Designing a nanobody against a bacterial histidine kinase/HSP90-like ATPase domain protein

The target is a histidine kinase/HSP90-like ATPase domain-containing protein from the Telluria group, possibly a single domain of it.

Target sequence: MKDRETDLIIQLASNLVNAIRKLEPQFESAFYRFFVEDYQLESCSSYTVPGDVFIVSALDQDEFFVSMNDICLELMQEMEKSPGLLLITVHKNFDYKIEFEYENMNKWNISLLDGGIGIPTE

The binder is a 117-residue nanobody, numbered sequentially rather than by an antibody scheme.

Starting sequence: QVQLVESGGGLVQAGGSLRLSCAASGIIFSTYDMAWYRQDPGKQRALVARIYSGGVTSYDDSVKGRFTISRDNAKNTVHLQMNSLKPEDTAVYYCNALRASLNEDYWGQGTQVTVSS

Predicted starting complex, target first:
């Protein structure tokens, strides 16, 4: 992994932790799903507390989403093999994980609709 | 001095088209994410479409397939092509320039779009 790629991943994880801590200091885990295809993007974010899950409001948190999406777009440009889908998971102790998907763009859906549980699936 | 100047608004019948334009000065245009917002009376501004500095776009679900955002970095302009207009598209439309990493957020004066049934 290139130094720039590592820097961008750390920025994503840090921005996610910091933004979610402002919304909910007692969060357990937080998630950011970013998808881009044909020069259009979609993104979604959620976080958990004991016994519950919350979807981050794109209406109330637009600067967070724009900042994350800018970094995600740059990261995908820096990668030698550019995925169309990524998922960032962070925990309250600052442990983080980033996952990339190159083939199945339906992975890791974050939704409370249609029986969804609000955390990444598959 | 940063200026964002919208044009192209007006009155149009339902099903018609309009093209909004926004001319930017006083910024390094290619480094900003550009957007169109709308504001209904008594409500908060709402995002309609955004075009990121690299050209990737994002749309509100209500306008997908009908509106197209584009940018011309050589002319420092961003455009919103509005097709298949509906009465509910009636609003004041604002041009926005955002560079979130620098906390720089600029707005135009707005242009009225009115769609009659």

The target's site combines a helical face, from Asp62 to Gln77, with strand and loop residues including Val36 and Tyr39 through Glu42. All structures and binding outcomes here are computer predictions, not measurements. Every mutation is in the nanobody, and each design is compared with the template, the best design so far.

Q: What happens with histidine in place of Tyr52 (CDR2) and phenylalanine in place of Leu98 (CDR3)?

A: Predicted affinity decreases sharply. In the template, Tyr52 lies against the target's Leu41, Val66, Asn69, Asp70 and Leu73 and hydrogen-bonds to Asn69, while Leu98 touches Val66. The variant has no reliable pose. Histidine may be too short or phenylalanine too bulky, but their effects cannot be separated.

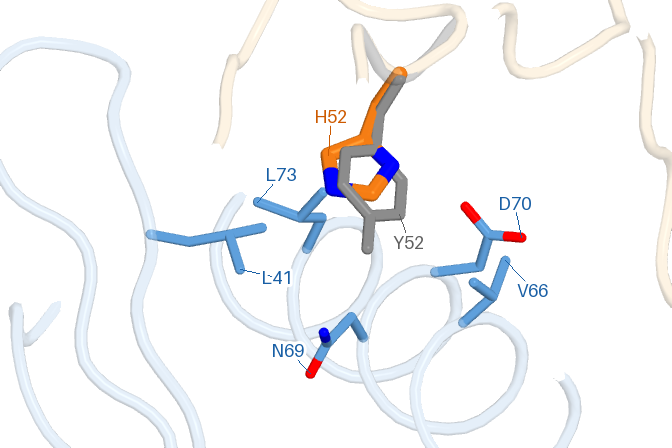
Histidine replacing Tyr52, overlaid on the template's pose near target Leu41, Val66 and Asn69, with the old side chain gray, the new orange and the target blue. Here and below, any dashes link polar atoms that lie close in one sampled model; some don't hold up in repeat predictions, and the text doesn't count them.

Q: How does asparagine fare in place of Thr57 in CDR2?

A: It comes out behind in the prediction. Thr57 pairs its backbone with the target's Tyr39 and Leu41 and makes a further hydrogen bond to the Tyr39 backbone. Asparagine leaves the placement uncertain, perhaps because branched threonine better supports an extended strand.

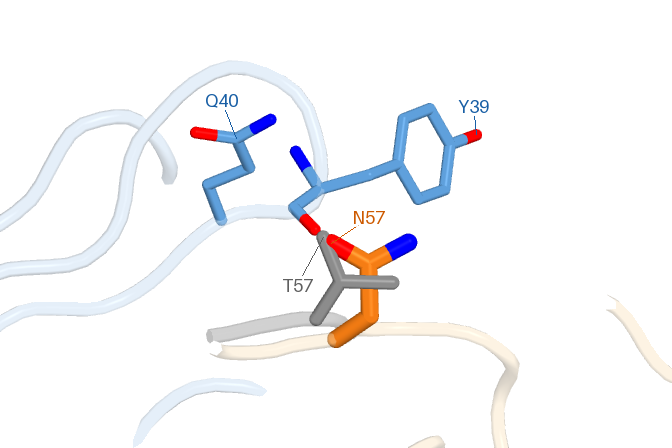
Asparagine replacing Thr57, beside target Tyr39 and Gln40.

Q: And lysine in place of Thr57?

A: The modelled interaction gets much weaker, with no dependable pose. Like asparagine, lysine lacks threonine's branching and short hydroxyl group, which may steady the backbone pairing.

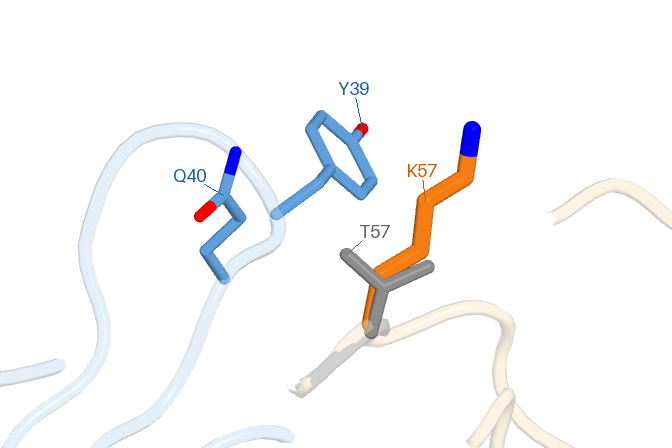
Lysine replacing Thr57, overlaid on the template's pose beside target Tyr39 and Gln40.

Q: What about tyrosine in place of Val56 and histidine in place of Ser58, both in CDR2?

A: Predicted affinity increases, and this becomes the template. Valine touched the target's Tyr39, Gln40, Leu41 and Leu73; tyrosine keeps Tyr39 and Leu73 and reaches Val36, a largely hydrophobic patch suited to a ring. His58 retains serine's contact with Leu41 and adds hydrogen bonds to the Leu41 backbone and Glu42. Either mutation could contribute.

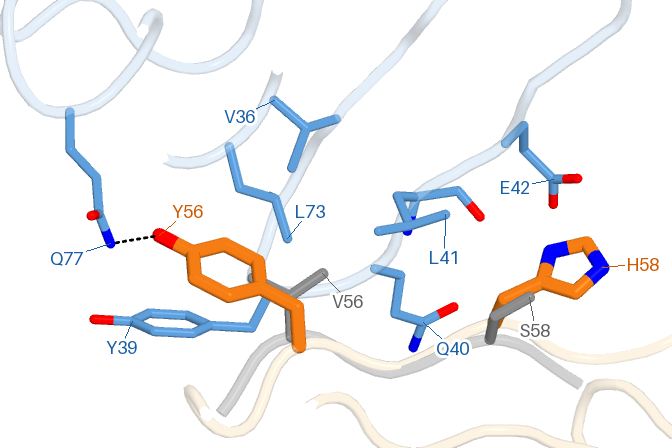
Tyrosine replacing Val56 and histidine replacing Ser58, near target Val36, Tyr39, Leu41, Glu42 and Leu73.

Q: What does leucine do in place of Tyr56?

A: It is predicted to be highly damaging. The ring spanning the target's Val36, Tyr39 and Leu73 is gone, and the model cannot settle on a pose. Hydrophobicity alone seems insufficient here.

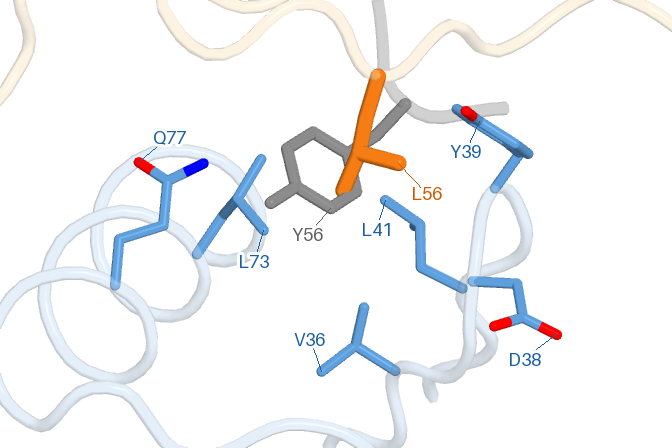
Leucine replacing Tyr56, near target Val36, Tyr39 and Leu73.

Q: What follows from asparagine in place of Asp33 in CDR1?

A: The predicted effect is positive, and the mutation joins the template. Asp33 put a negative charge near the target's Asp70. Asparagine, similar in size but neutral, hydrogen-bonds to Asp70 while still touching Val66, probably turning repulsion into attraction.

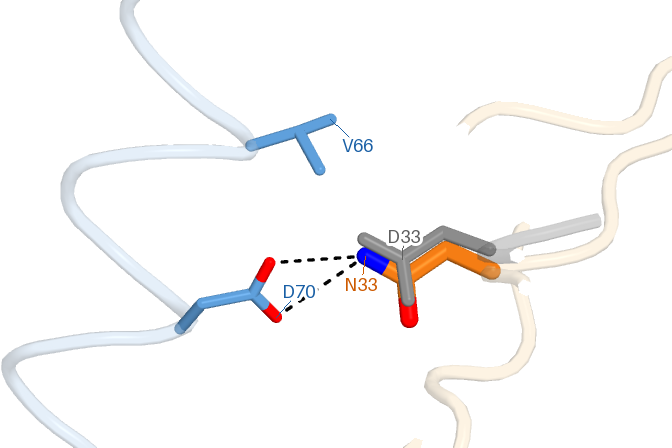
Asparagine replacing Asp33, beside target Val66 and Asp70.

Q: How does phenylalanine fare in place of both Tyr56 and Tyr59 in CDR2?

A: This design falls far behind in the prediction, without a trustworthy pose. Tyr56 covered its hydrophobic patch, whereas Tyr59 only grazed the target's Gln40. Both rings remain, so at least one hydroxyl seems to matter, though the contacts do not show why.

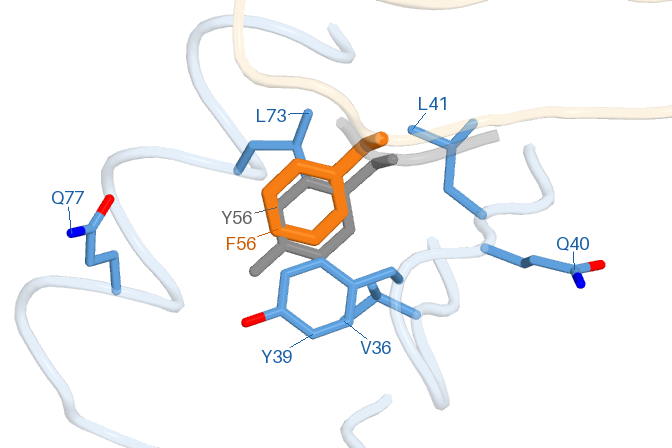
Phenylalanine replacing Tyr56, near target Val36, Tyr39 and Leu73.

Q: What about glutamine in place of Arg50 and arginine in place of His58, both in CDR2?

A: The predicted effect is strongly negative. Arg50 rested against the target's Val66, and His58 engaged Leu41 and Glu42. Although arginine could in principle pair with Glu42, no convincing pose emerges, and either mutation could be responsible.

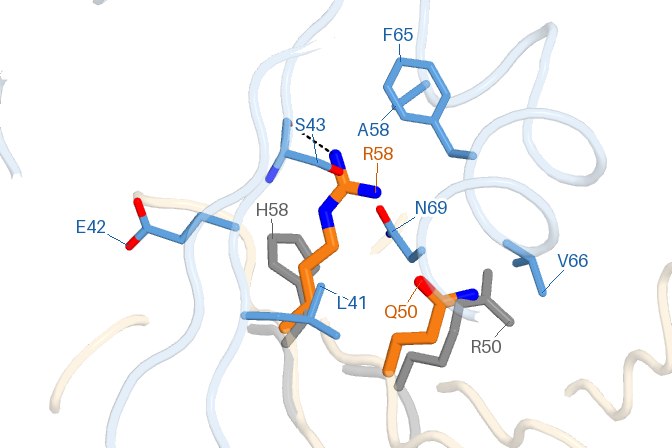
Glutamine replacing Arg50 and arginine replacing His58, near target Leu41, Glu42 and Val66.

Q: What happens with glutamate in place of Tyr59?

A: Modelled affinity decreases greatly. Both residues merely brush the target's Gln40, but the neighbours suffer: Thr57 loses its extra hydrogen bond to the Tyr39 backbone, and His58 no longer nestles against Leu41. Tyr59 may therefore help hold CDR2 in position.

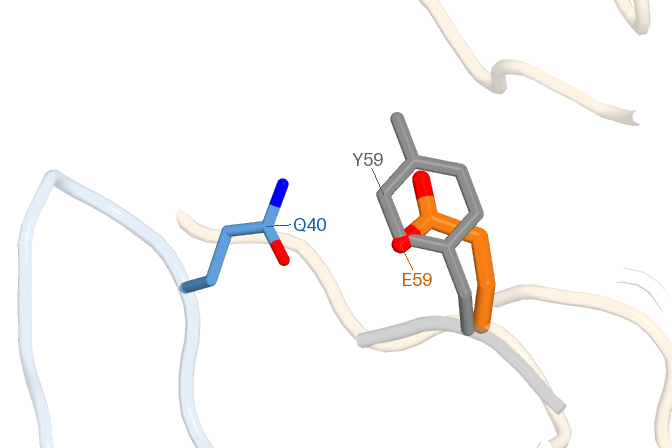
Glutamate replacing Tyr59, beside target Gln40.

Q: What is the effect of glutamate in place of Tyr52 with phenylalanine in place of Tyr56?

A: The modelled interaction becomes far weaker, and the pose is uncertain. Glutamate replaces a ring touching the target's Leu41, Val66, Asn69 and Leu73 with a negative charge near Asp70. That looks unfavorable, but Tyr56 also loses its hydroxyl, so the cause is unresolved.

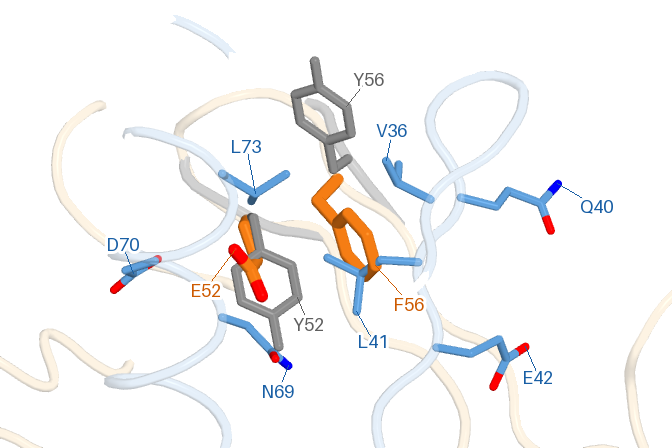
Glutamate replacing Tyr52 and phenylalanine replacing Tyr56, overlaid on the template's pose near target Val36, Leu41, Asn69 and Leu73.

Q: How does methionine fare in place of Leu98?

A: It is predicted to be highly advantageous and enters the template. Both side chains contact the target's Glu63 and Val66, so the contacts do not explain the gain. Flexible, unbranched methionine may fit the helix surface more closely.

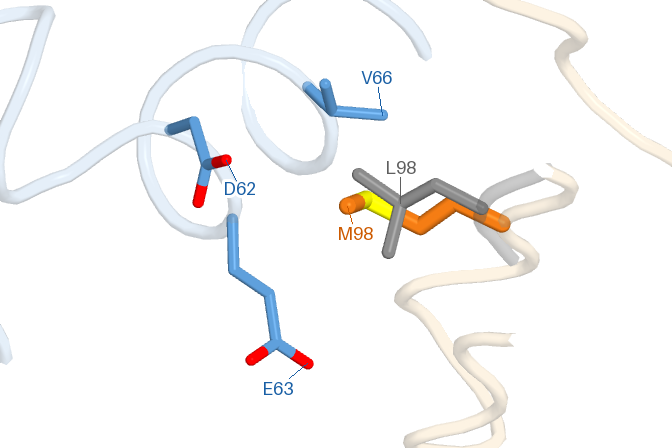
Methionine replacing Leu98, near target Asp62, Glu63 and Val66.

Q: What does valine do in place of Arg50?

A: Predicted affinity drops steeply, and no reliable pose remains. Arginine lay against the target's Val66; valine has neither its reach nor its positive charge, which may suit this acidic helix.

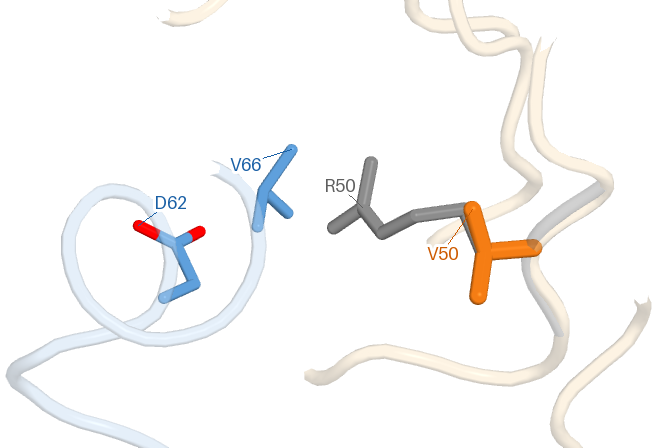
Valine replacing Arg50, overlaid on the template's pose near target Asp62 and Val66.

Q: What about valine in place of Tyr56, restoring the starting residue?

A: It comes out far behind in the prediction. Valine regains the target's Gln40 and Leu41 and keeps Tyr39 and Leu73, but loses Val36. With His58 still present, this isolates the value of Tyr56 in this template, possibly through its longer reach.

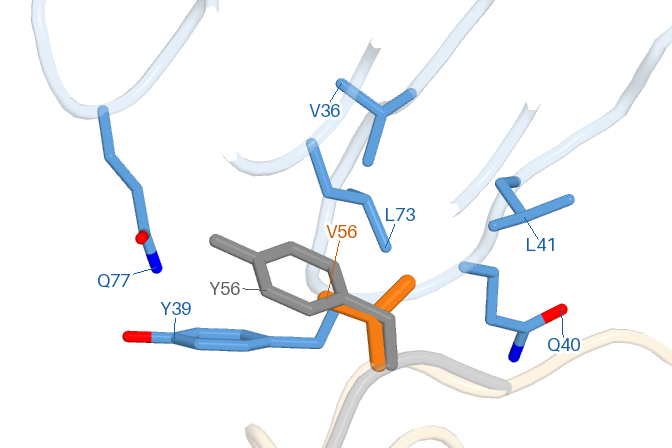
Valine replacing Tyr56, near target Val36, Tyr39, Leu41 and Leu73.

Q: And methionine in place of Arg50?

A: The predicted effect is severely negative, with no credible pose. Methionine is long and could plausibly cover the target's Val66 as arginine does. Like valine and glutamine, however, it is neutral, suggesting that arginine's charged tip matters.

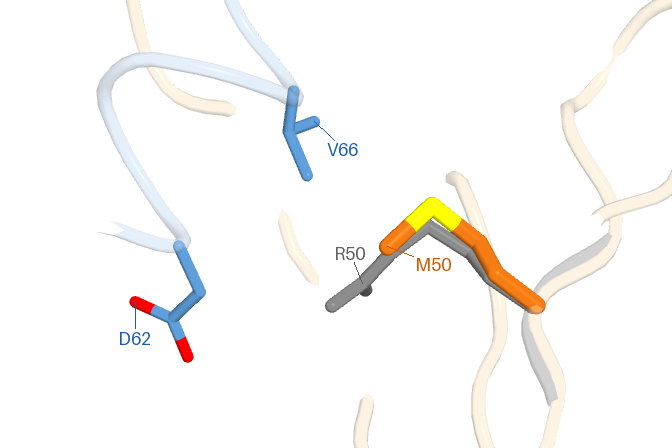
Methionine replacing Arg50, overlaid on the template's pose near target Asp62 and Val66.

Q: What follows from glutamine in place of Asn33 and aspartate in place of Tyr56?

A: The pair is predicted to be very damaging and leaves the placement unresolved. Longer glutamine may disturb the hydrogen bond to the target's Asp70, while aspartate brings charge to the patch around Val36 and Leu73. Their separate effects are unknown.

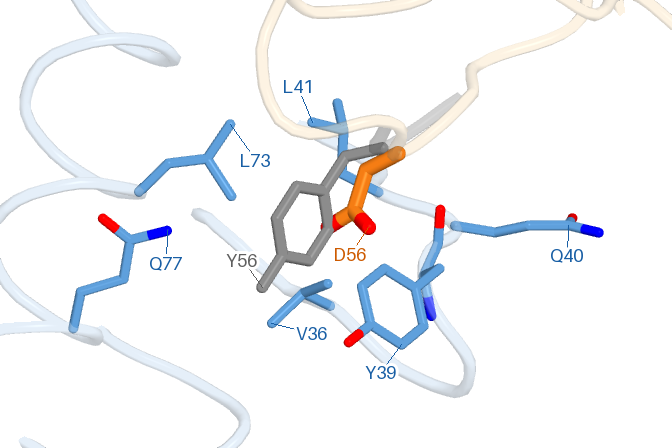
Aspartate replacing Tyr56, overlaid on the template's pose near target Val36, Tyr39 and Leu73.

Q: What happens with arginine in place of Gly54 and glutamate in place of Gly55, both in CDR2?

A: The pair is predicted to be tolerated, with little change, and the template stays. Gly54 had no steady contact, whereas arginine touches the target's Leu73, forms a salt bridge with Glu74 and hydrogen-bonds to Gln77. Glu55, like glycine, only skims Tyr39, and the binder's Asn33 gains contact with Val66. Losing glycine's backbone freedom may offset these additions.

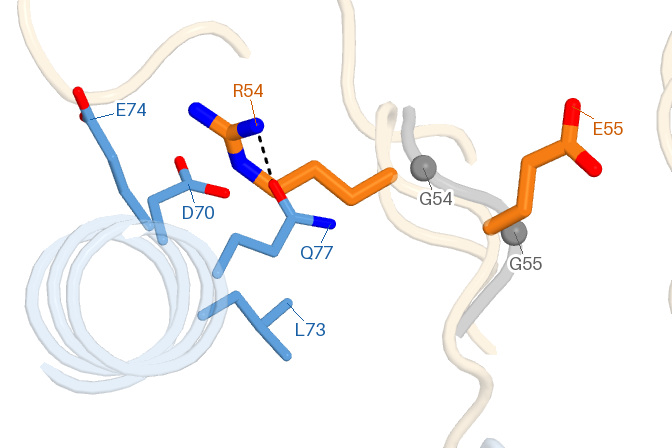
Arginine replacing Gly54 and glutamate replacing Gly55, near target Leu73, Glu74 and Gln77.

The best design overall carries Asn33, Tyr56, His58 and Met98. It comes out far ahead of the start in the prediction, with a confidently modelled interface.

Final sequence: QVQLVESGGGLVQAGGSLRLSCAASGIIFSTYNMAWYRQDPGKQRALVARIYSGGYTHYDDSVKGRFTISRDNAKNTVHLQMNSLKPEDTAVYYCNAMRASLNEDYWGQGTQVTVSS

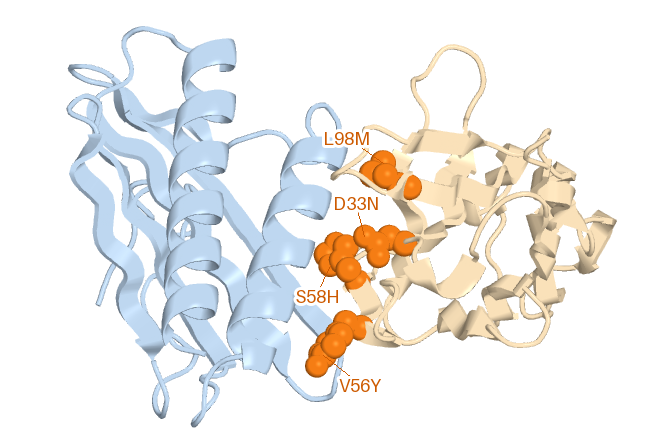
The final complex, with the target pale blue, the binder pale orange and side chains differing from the start as orange spheres.

Against the target's helical face, the predictions favor a neutral hydrogen-bond donor, Asn33, opposite Asp70; long, positive Arg50 over Val66; and flexible, hydrophobic Met98 against Glu63 and Val66. Aromatic Tyr52 bridges the target's Leu41 and this helix, although it is never changed alone.

Along the target's strand and loop, they favor Tyr56 across Val36, Tyr39 and Leu73, Thr57 for backbone pairing, and Tyr59 as apparent support. His58 hydrogen-bonds to the target's Leu41 backbone, though its own contribution is untested. The framework's Tyr37 and Lys64 add polar links to the target's Asp62 and Glu42.

The predictions argue against negative charge at binder positions 33 and 59, neutral replacements for Arg50, smaller aliphatic residues at 56, and asparagine or lysine at 57. Extra contacts at the rim do not necessarily raise predicted affinity.